# Binder mutations at the surface of a ribosomal-protein-alanine N-acetyltransferase

The target, ribosomal-protein-alanine N-acetyltransferase from Emcibacter (possibly one domain of it): MTGKDLSFHVCGVETASLLAELHGLGFEHTPERAWSIEEFNTLLAMPGVFGLVAMLGDDPAGFLLVRQVVDEAEILTITVRPDYRRQGLAGRLLGQLKAMLRDGGKTEKLFLEVREDNKAARALYTRQGFEKIGLRENYYSGQNGGALDAILMACTLS

The starting design, a 77-residue minibinder: RILRDPFGLFYYDEDKEELYLADGSVYYFPDAIADLVMRKLFRLSVQNPDLSREELLERAKKYIEEIADRFGFERVE

In silico complex, binder last:
């Protein structure tokens, strides 16, 4: 228990610098490349894109970026700062997003992709009501050497 | 690094930030936007298993062109 108040804040392009910093911290030790401030600026300018930041007191602890279009939404990225992991914050972010999308009344399905080897995240998403609907095989032909497979998961909101 | 879709519709060259379509078209795309495109196209294929490869390429091209036009990403070739 952190003892700090947890709050959630919807955010847009004004937070691109903050989101890029959080993304960099969250992906520091992964094979995935952290996104730049400019990439966040472009993503946040797309129709239907918004961020959701989890704050512990005055500390931004994690975020997700989501795009809602017509009757579908997709989590583009989600991360929690290393210092705040294993406190259920990713689950709290997902729960808050699902509540907001249900209250909006438009969204029927929520999608995400997760690396096949990320067993902790897959377990979390299953507990959050996501089901596997596909496997995307990514084979690299460059110097990286490893295949990065992704599982497409969906959660029904209606 | 070169990222490929499973249907041979396109590939992405991370070093050049260029997205190559099967019809020879090439577009400049930042990594995060190209990732969004690849995820969208994969999702379309899962949701529409009866679409032919040509139909998927047509949808992919349409989607890529919409994004490129909206954000001023230039066609390279």
């Amino acid at each position: 228990m952190t003892g700090k108040d947890l709050s959630f804040h919807v955010c847009g392009v004004e937070t691109a610098s903050l989101l890029a910093e959080l993304h960099g911290l969250g992906f520091e030790h992964t094979p995935e490349r952290a996104w730049s401030i400019e990439e966040f600026n472009t993503l946040l300018a797309m129709p239907g894109v918004f961020g959701l930041v989890a704050m512990l007191g005055d500390d931004p602890a994690g975020f997700l970026l989501v795009r809602q279009v017509v009757d579908e939404a997709e989590i583009l990225t989600i991360t929690v700062r290393p210092d705040y992991r294993r406190q259920g914050l990713a689950g709290r972010l997902l729960g808050q997003l699902k509540a907001m999308l249900r209250d909006g009344g438009k969204t029927e399905k929520l999608f995400l992709e997760v690396r096949e080897d990320n067993k902790a995240a897959r377990a979390l998403y299953t507990r959050q009501g996501f089901e596997k609907i596909g496997l995307r095989e990514n084979y690299y032909s460059g110097q990286n050497g490893g295949a990065l497979d992704a599982i497409l998961m969906a959660c029904t909101l209606s | 690094r070169i990222l490929r879709d499973p249907f041979g519709l396109f590939y992405y060259d991370e070093d050049k930030e260029e997205l190559y379509l099967a019809d020879g078209s090439v577009y400049y795309f930042p990594d995060a936007i190209a990732d969004l495109v690849m995820r969208k196209l994969f999702r379309l294929s899962v949701q529409n298993p009866d679409l032919s490869r040509e139909e998927l390429l047509e949808r992919a091209k349409k989607y890529i062109e919409e994004i490129a036009d909206r954000f001023g990403f230039e066609r390279v070739e």

The target's site combined a largely hydrophobic patch (Trp35, Thr42, Leu43, Met46), strands bearing acidic Glu72, Glu74 and Glu113, and a stretch from Ile133 to Ser141. The binder's first helix made most of the contacts, helped by its second helix and first strand. All structures and binding effects here were computed with a model, and none was measured.

## The first helix and the acidic strands

The first mutant, Lys40→Asn/Leu44→Lys, changed two binder helix residues with no steady hold on the target. Computed binding went up, and it became the current lead. Asn40 made no lasting contact, while Lys44 formed a salt bridge with target Glu72. A positive charge plausibly suited this acidic surface, though neither mutation was tested alone.

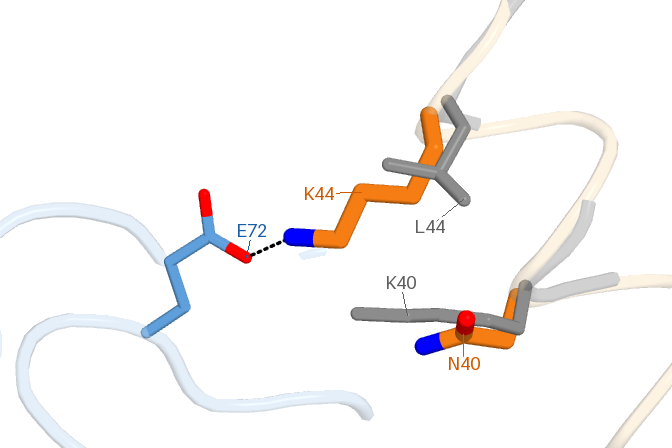
Lys40→Asn/Leu44→Lys near target Glu72, with old side chains in gray, new ones in orange and target residues in blue. Throughout, dashed lines are the polar contacts of just the one model drawn; the text counts only contacts that most of the models share.

Leu3→Asp/Arg39→Ala came next. Binder Leu3 had rested on target Tyr140. Binder Arg39 had formed a salt bridge with target Glu74, hydrogen-bonded to the backbone of Leu76, and pressed against Leu76 and Glu113. The mutant ranked far worse and could not be placed reliably on the target. Losing the arginine's charge was a likely cause, but Asp3 may have contributed.

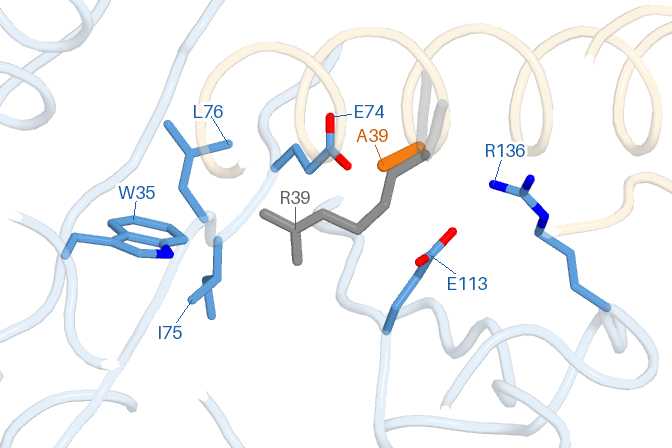
Arg39→Ala beside target Glu74, Leu76 and Glu113.

Arg39→Leu replaced the same arginine on its own. It was a far poorer predicted binder, again without a dependable pose. Leucine offers bulk but no charge or hydrogen-bond donor in its side chain, probably a poor match for two nearby glutamates.

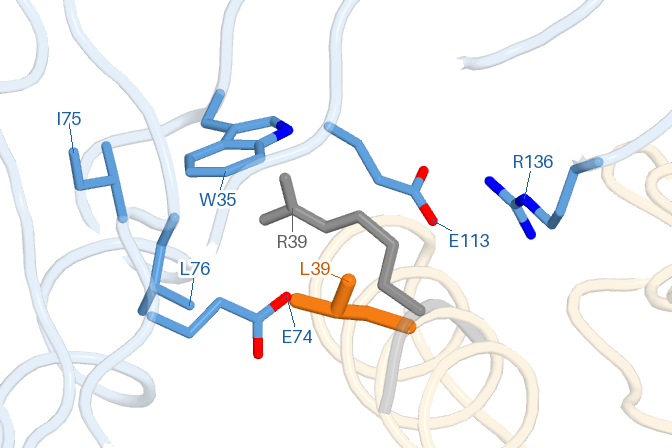
Arg39→Leu overlaid on the lead's pose, near target Glu74, Leu76 and Glu113.

Arg39→Lys/Phe42→Gln kept the positive charge and also replaced a binder ring that lay across target Gly134, Leu135, Arg136 and Leu152. Computed binding fell steeply, and the pose was uncertain. Either the shorter lysine or the loss of hydrophobic cover could have been responsible.

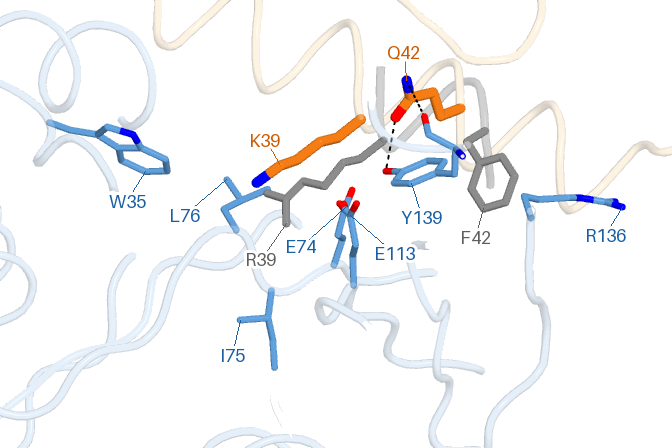
Arg39→Lys/Phe42→Gln near target Glu74, Glu113 and Arg136.

Arg1→Trp/Arg39→Gly altered the binder's first residue, which touched target Tyr140, and removed the side chain paired with target Glu74. It underperformed badly in silico, with no trustworthy placement. Glycine lacks charge and tends to weaken helices, although the tryptophan's part was not separated.

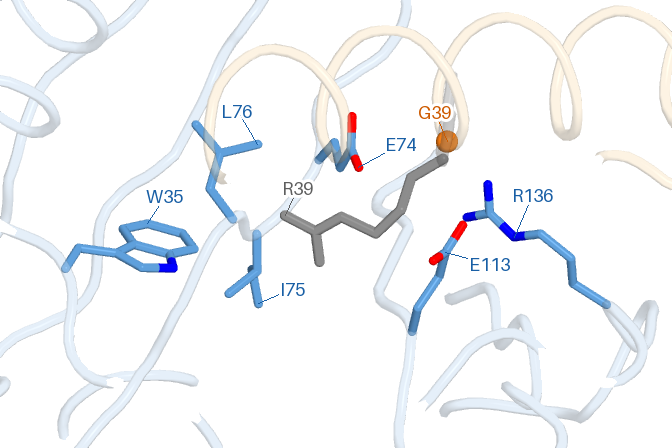
Arg39→Gly beside target Glu74, Leu76 and Glu113.

## The hydrophobic patch and its rim

In Asp5→Arg/Phe73→Met, binder Asp5 had no regular partner and Phe73 only grazed target Thr42. The mutant ranked about level with the current lead. Arg5 brushed target Tyr139 and Met73 brushed Thr42, contacts probably too light to matter.

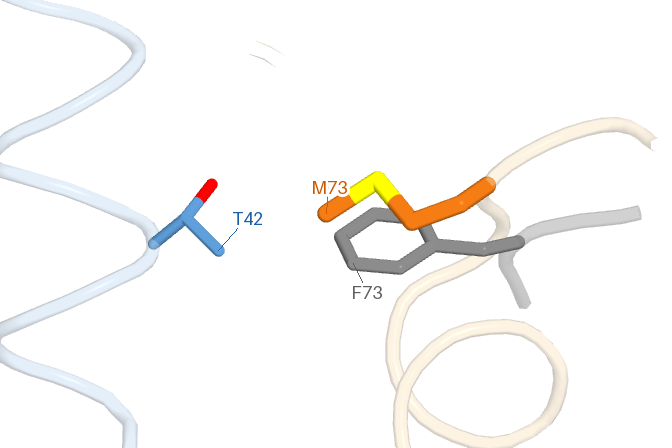
Phe73→Met next to target Thr42.

Asp31→Tyr changed a residue at the start of the binder's first helix that had a salt bridge with target Arg33 and a hydrogen bond from its own backbone to target Glu39. The mutant was far superior by the score and became the current lead. Tyr31 kept the backbone bond and lay against target Arg33 and Trp35, where a broad ring apparently served better than a charge.

Elsewhere, binder Ile2 and Arg4 gained backbone-to-backbone hydrogen bonds with target Ser141 and Tyr139, which may have helped. Binder Lys44 lost its salt bridge.

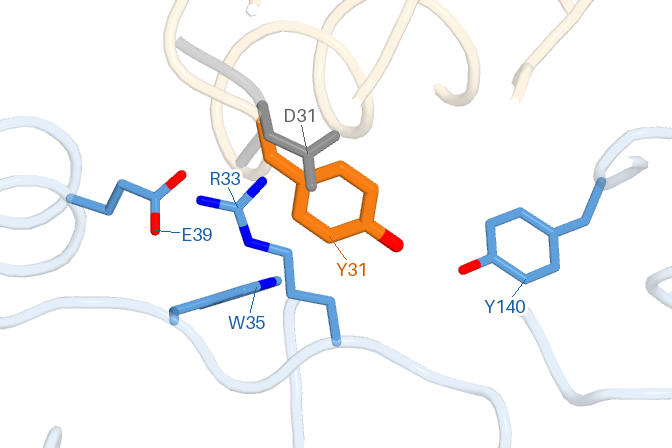
Asp31→Tyr among target Arg33, Trp35 and Glu39.

Leu36→Phe enlarged a binder residue that sat on target Met46. Computed binding barely moved, and the mutation was set aside. The ring reached target Leu43, Met46, Arg67 and Leu76, but binder Glu14 and Asp35 lost polar links to target Tyr140 and Arg136, perhaps offsetting the gain.

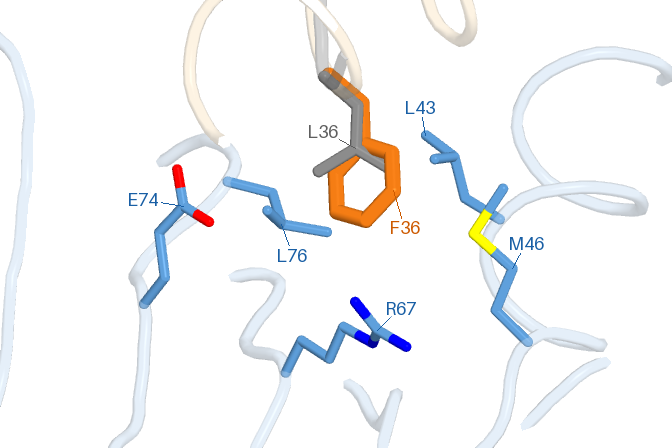
Leu36→Phe among target Leu43, Met46, Arg67 and Leu76.

Phe10→Met/Leu36→Phe repeated that swap and added one at a binder strand position with no consistent target contact. This pair outperformed the current lead in silico and replaced it. Phe36 made the same contacts as before, this time without those polar losses, while Met10 found no partner. Since Phe36 alone had been neutral, Met10 may have acted indirectly, by itself or through the combination.

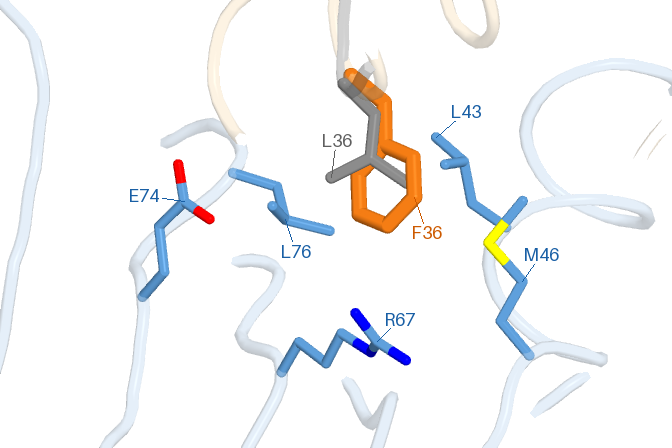
Leu36→Phe, made alongside Phe10→Met, near target Leu43, Met46 and Leu76.

## The binder's strands and neighboring helix positions

Tyr27→Phe removed a hydroxyl from a binder strand residue that did not engage the target. The ranking was essentially unchanged. Phe27 also stayed clear, so the hydroxyl seemed dispensable.

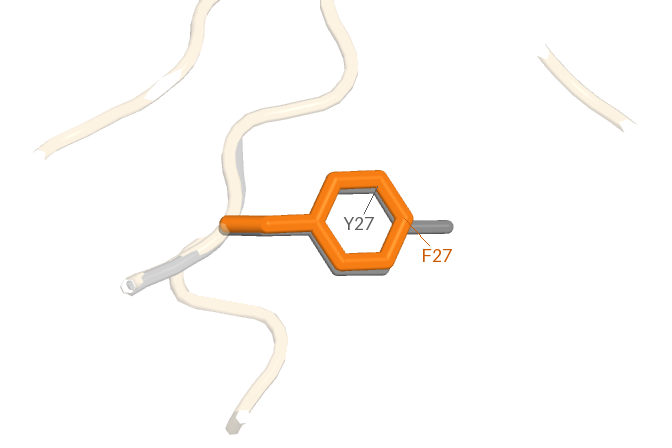
Tyr27→Phe, with no target residue close enough to draw.

Arg4→Tyr/Ile64→Thr followed. Binder Arg4 had leaned on target Tyr139 and shared a backbone hydrogen bond with it, while Ile64 had no stable contact. The mutant was a comparable predicted binder and was not kept. Tyr4 only skimmed target Arg136, Asn138, Tyr139 and Ser141, and Thr64 remained uninvolved, suggesting some tolerance at both positions.

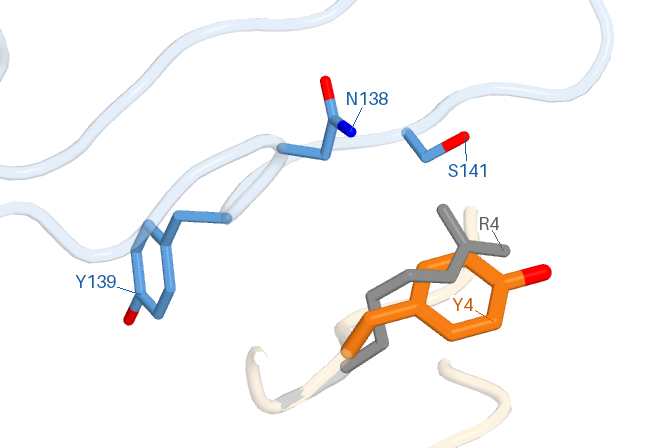
Arg4→Tyr beside target Asn138, Tyr139 and Ser141.

In Tyr20→His/Asn40→Tyr, binder Tyr20 had been off the interface and Asn40 had just reached target Arg67. Computed binding held steady. His20 gained no partner, and Tyr40 only grazed target Arg67 and Glu74, so the larger ring apparently added little.

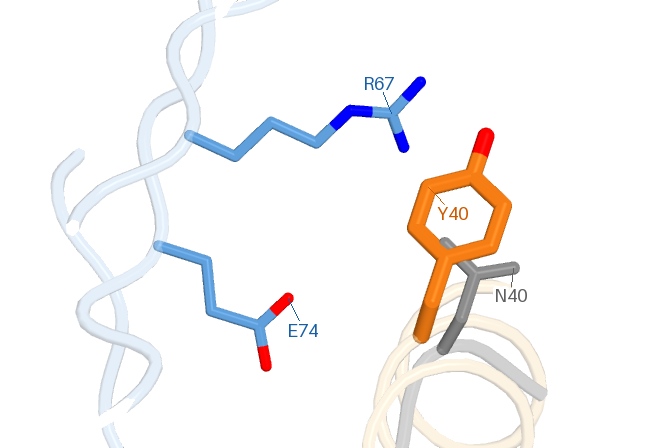
Asn40→Tyr near target Arg67 and Glu74.

Tyr28→Lys/Asn40→Tyr paired the same change with one at another binder strand position lacking firm contacts. The score again showed a near tie, and the current lead stayed. Lys28 found no partner and Tyr40 made the same glancing contacts. Binder Lys44 regained its salt bridge with target Glu72, without evident net benefit.

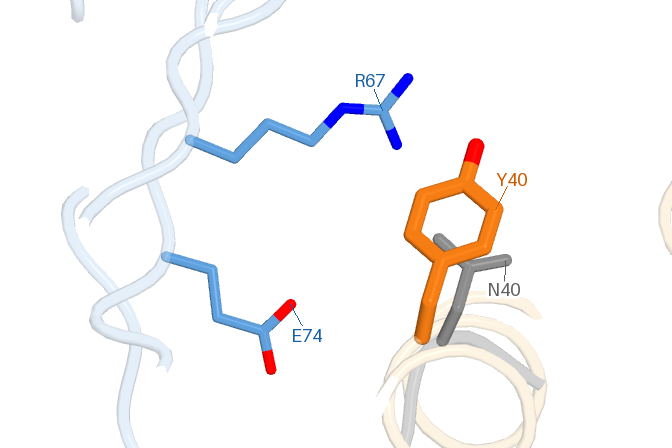
Asn40→Tyr, made alongside Tyr28→Lys, near target Arg67 and Glu74.

Tyr20→His/Val37→Ile changed two binder residues with no persistent target contacts. It ranked worse. Neither replacement engaged the target, but binder Arg1 lost its hold on target Pro31 and Tyr140, and Arg4 its backbone bond to Tyr139. His20 had been tolerated in another pairing, which cast some suspicion on Ile37, though the contacts did not reveal a mechanism.

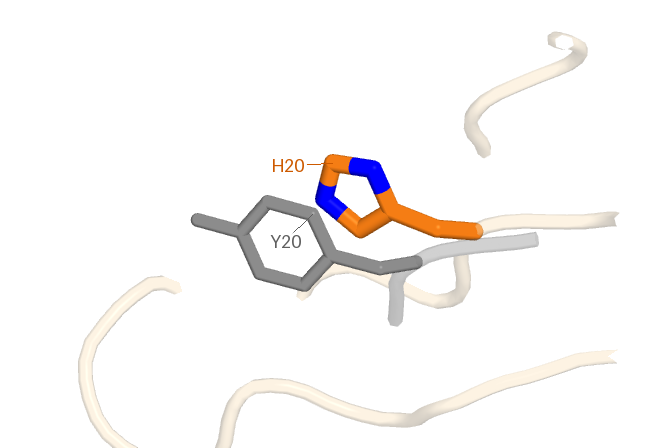
Tyr20→His, with no target residue near enough to show.

## The polar face of the first helix

Asp35→Asn/Arg43→Tyr removed two binder charges. Asp35 had paired with target Arg136, while Arg43 had bridged target Glu72 and Glu74 and rested on Phe111 and Leu152. Computed binding went down sharply. Tyr43 kept the packing but lost both salt bridges, and Asn35 turned to target Tyr139. Leaving two glutamates without this arginine was the likelier cause, although the mutations were not separated.

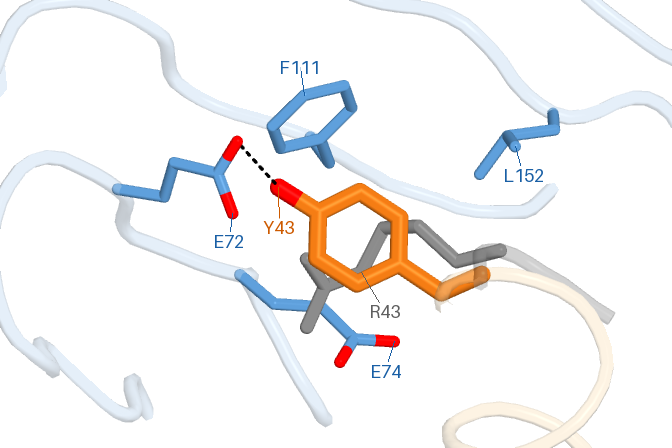
Arg43→Tyr among target Glu72, Glu74, Phe111 and Leu152.

Ile2→Phe/Arg39→Lys changed the binder residue backbone-bonded to target Ser141 and revisited the arginine held by target Glu74 and Leu76. It performed about as well as the current lead in silico and was not adopted. Phe2 kept the backbone bond, while Lys39 retained only packing against target Glu113.

Positive charge near the glutamates may therefore have sufficed even without the salt bridge. This pointed toward Phe42→Gln in the earlier lysine mutant, though the lead had since changed and Phe2 might have compensated.

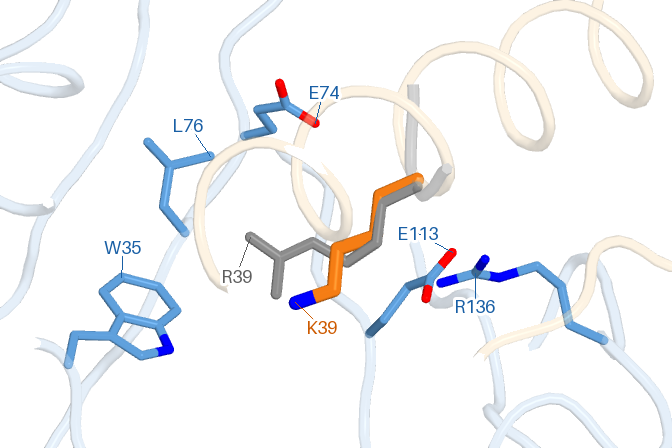
Arg39→Lys near target Glu74, Leu76 and Glu113.

Gln47→His replaced a binder residue that hydrogen-bonded to target Glu72. The mutant was far inferior by the score. His47 kept that bond, but binder Arg43 and Val46 both lost contact with target Leu152. The rigid ring may have shifted this end of the helix, though so large a drop was not fully explained.

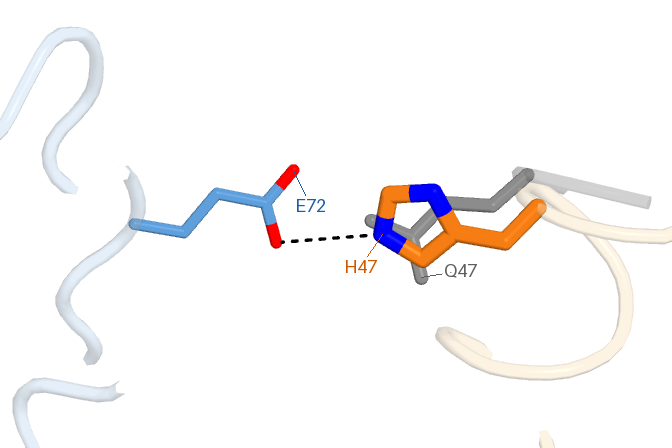
Gln47→His by target Glu72, with the lead overlaid on the mutant's pose.

Lys44→Arg exchanged a binder lysine that had no steady contact in the current lead. Computed binding stayed much the same, so the lysine remained. Arg44 formed a salt bridge with target Glu72, which perhaps added little because binder Arg43 and Gln47 already engaged that glutamate.

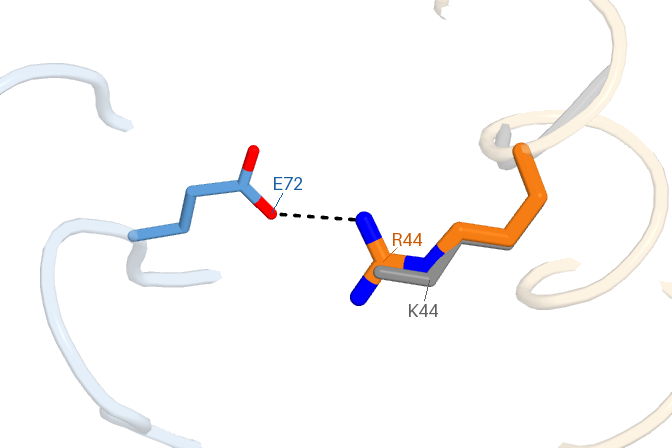
Lys44→Arg beside target Glu72.

## The whole interface

The best design carried Phe10→Met/Asp31→Tyr/Leu36→Phe/Lys40→Asn/Leu44→Lys. It was a far better predicted binder than the start, with a confidently modelled interface.

Its sequence: RILRDPFGLMYYDEDKEELYLADGSVYYFPYAIADFVMRNLFRKSVQNPDLSREELLERAKKYIEEIADRFGFERVE

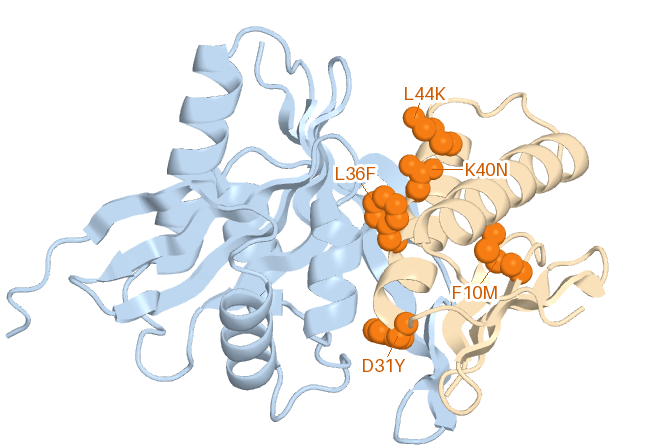
The final complex, with the target in pale blue, the binder in pale orange and side chains that differ from the start as orange spheres.

The predictions favored positive charge facing the target's acidic strands. At binder position 39, arginine reached target Glu74, lysine was tolerated in one setting, and every mutant with an uncharged residue ranked far worse. Binder Arg43, bridging target Glu72 and Glu74, also appeared worth keeping, and glutamine was strongly preferred to histidine at position 47.

Around these polar contacts, the predictions favored rings and hydrophobic packing. Tyrosine at binder position 31, against target Arg33 and Trp35, gave the clearest single gain. Phe42 covered target Gly134 to Arg136 and Leu152, while Ile33, Phe36 and Phe71 shared the patch around target Met46. Phe36 was part of a gain only alongside Met10. The binder's first strand added backbone bonds to target Tyr139 and Ser141.

The changes to avoid, by these predictions, were removing the charge at binder position 39, placing histidine at 47 and, less certainly, neutralizing 43, making 42 polar or enlarging 37. Extra glancing contacts or another salt bridge at the rim brought little computed benefit.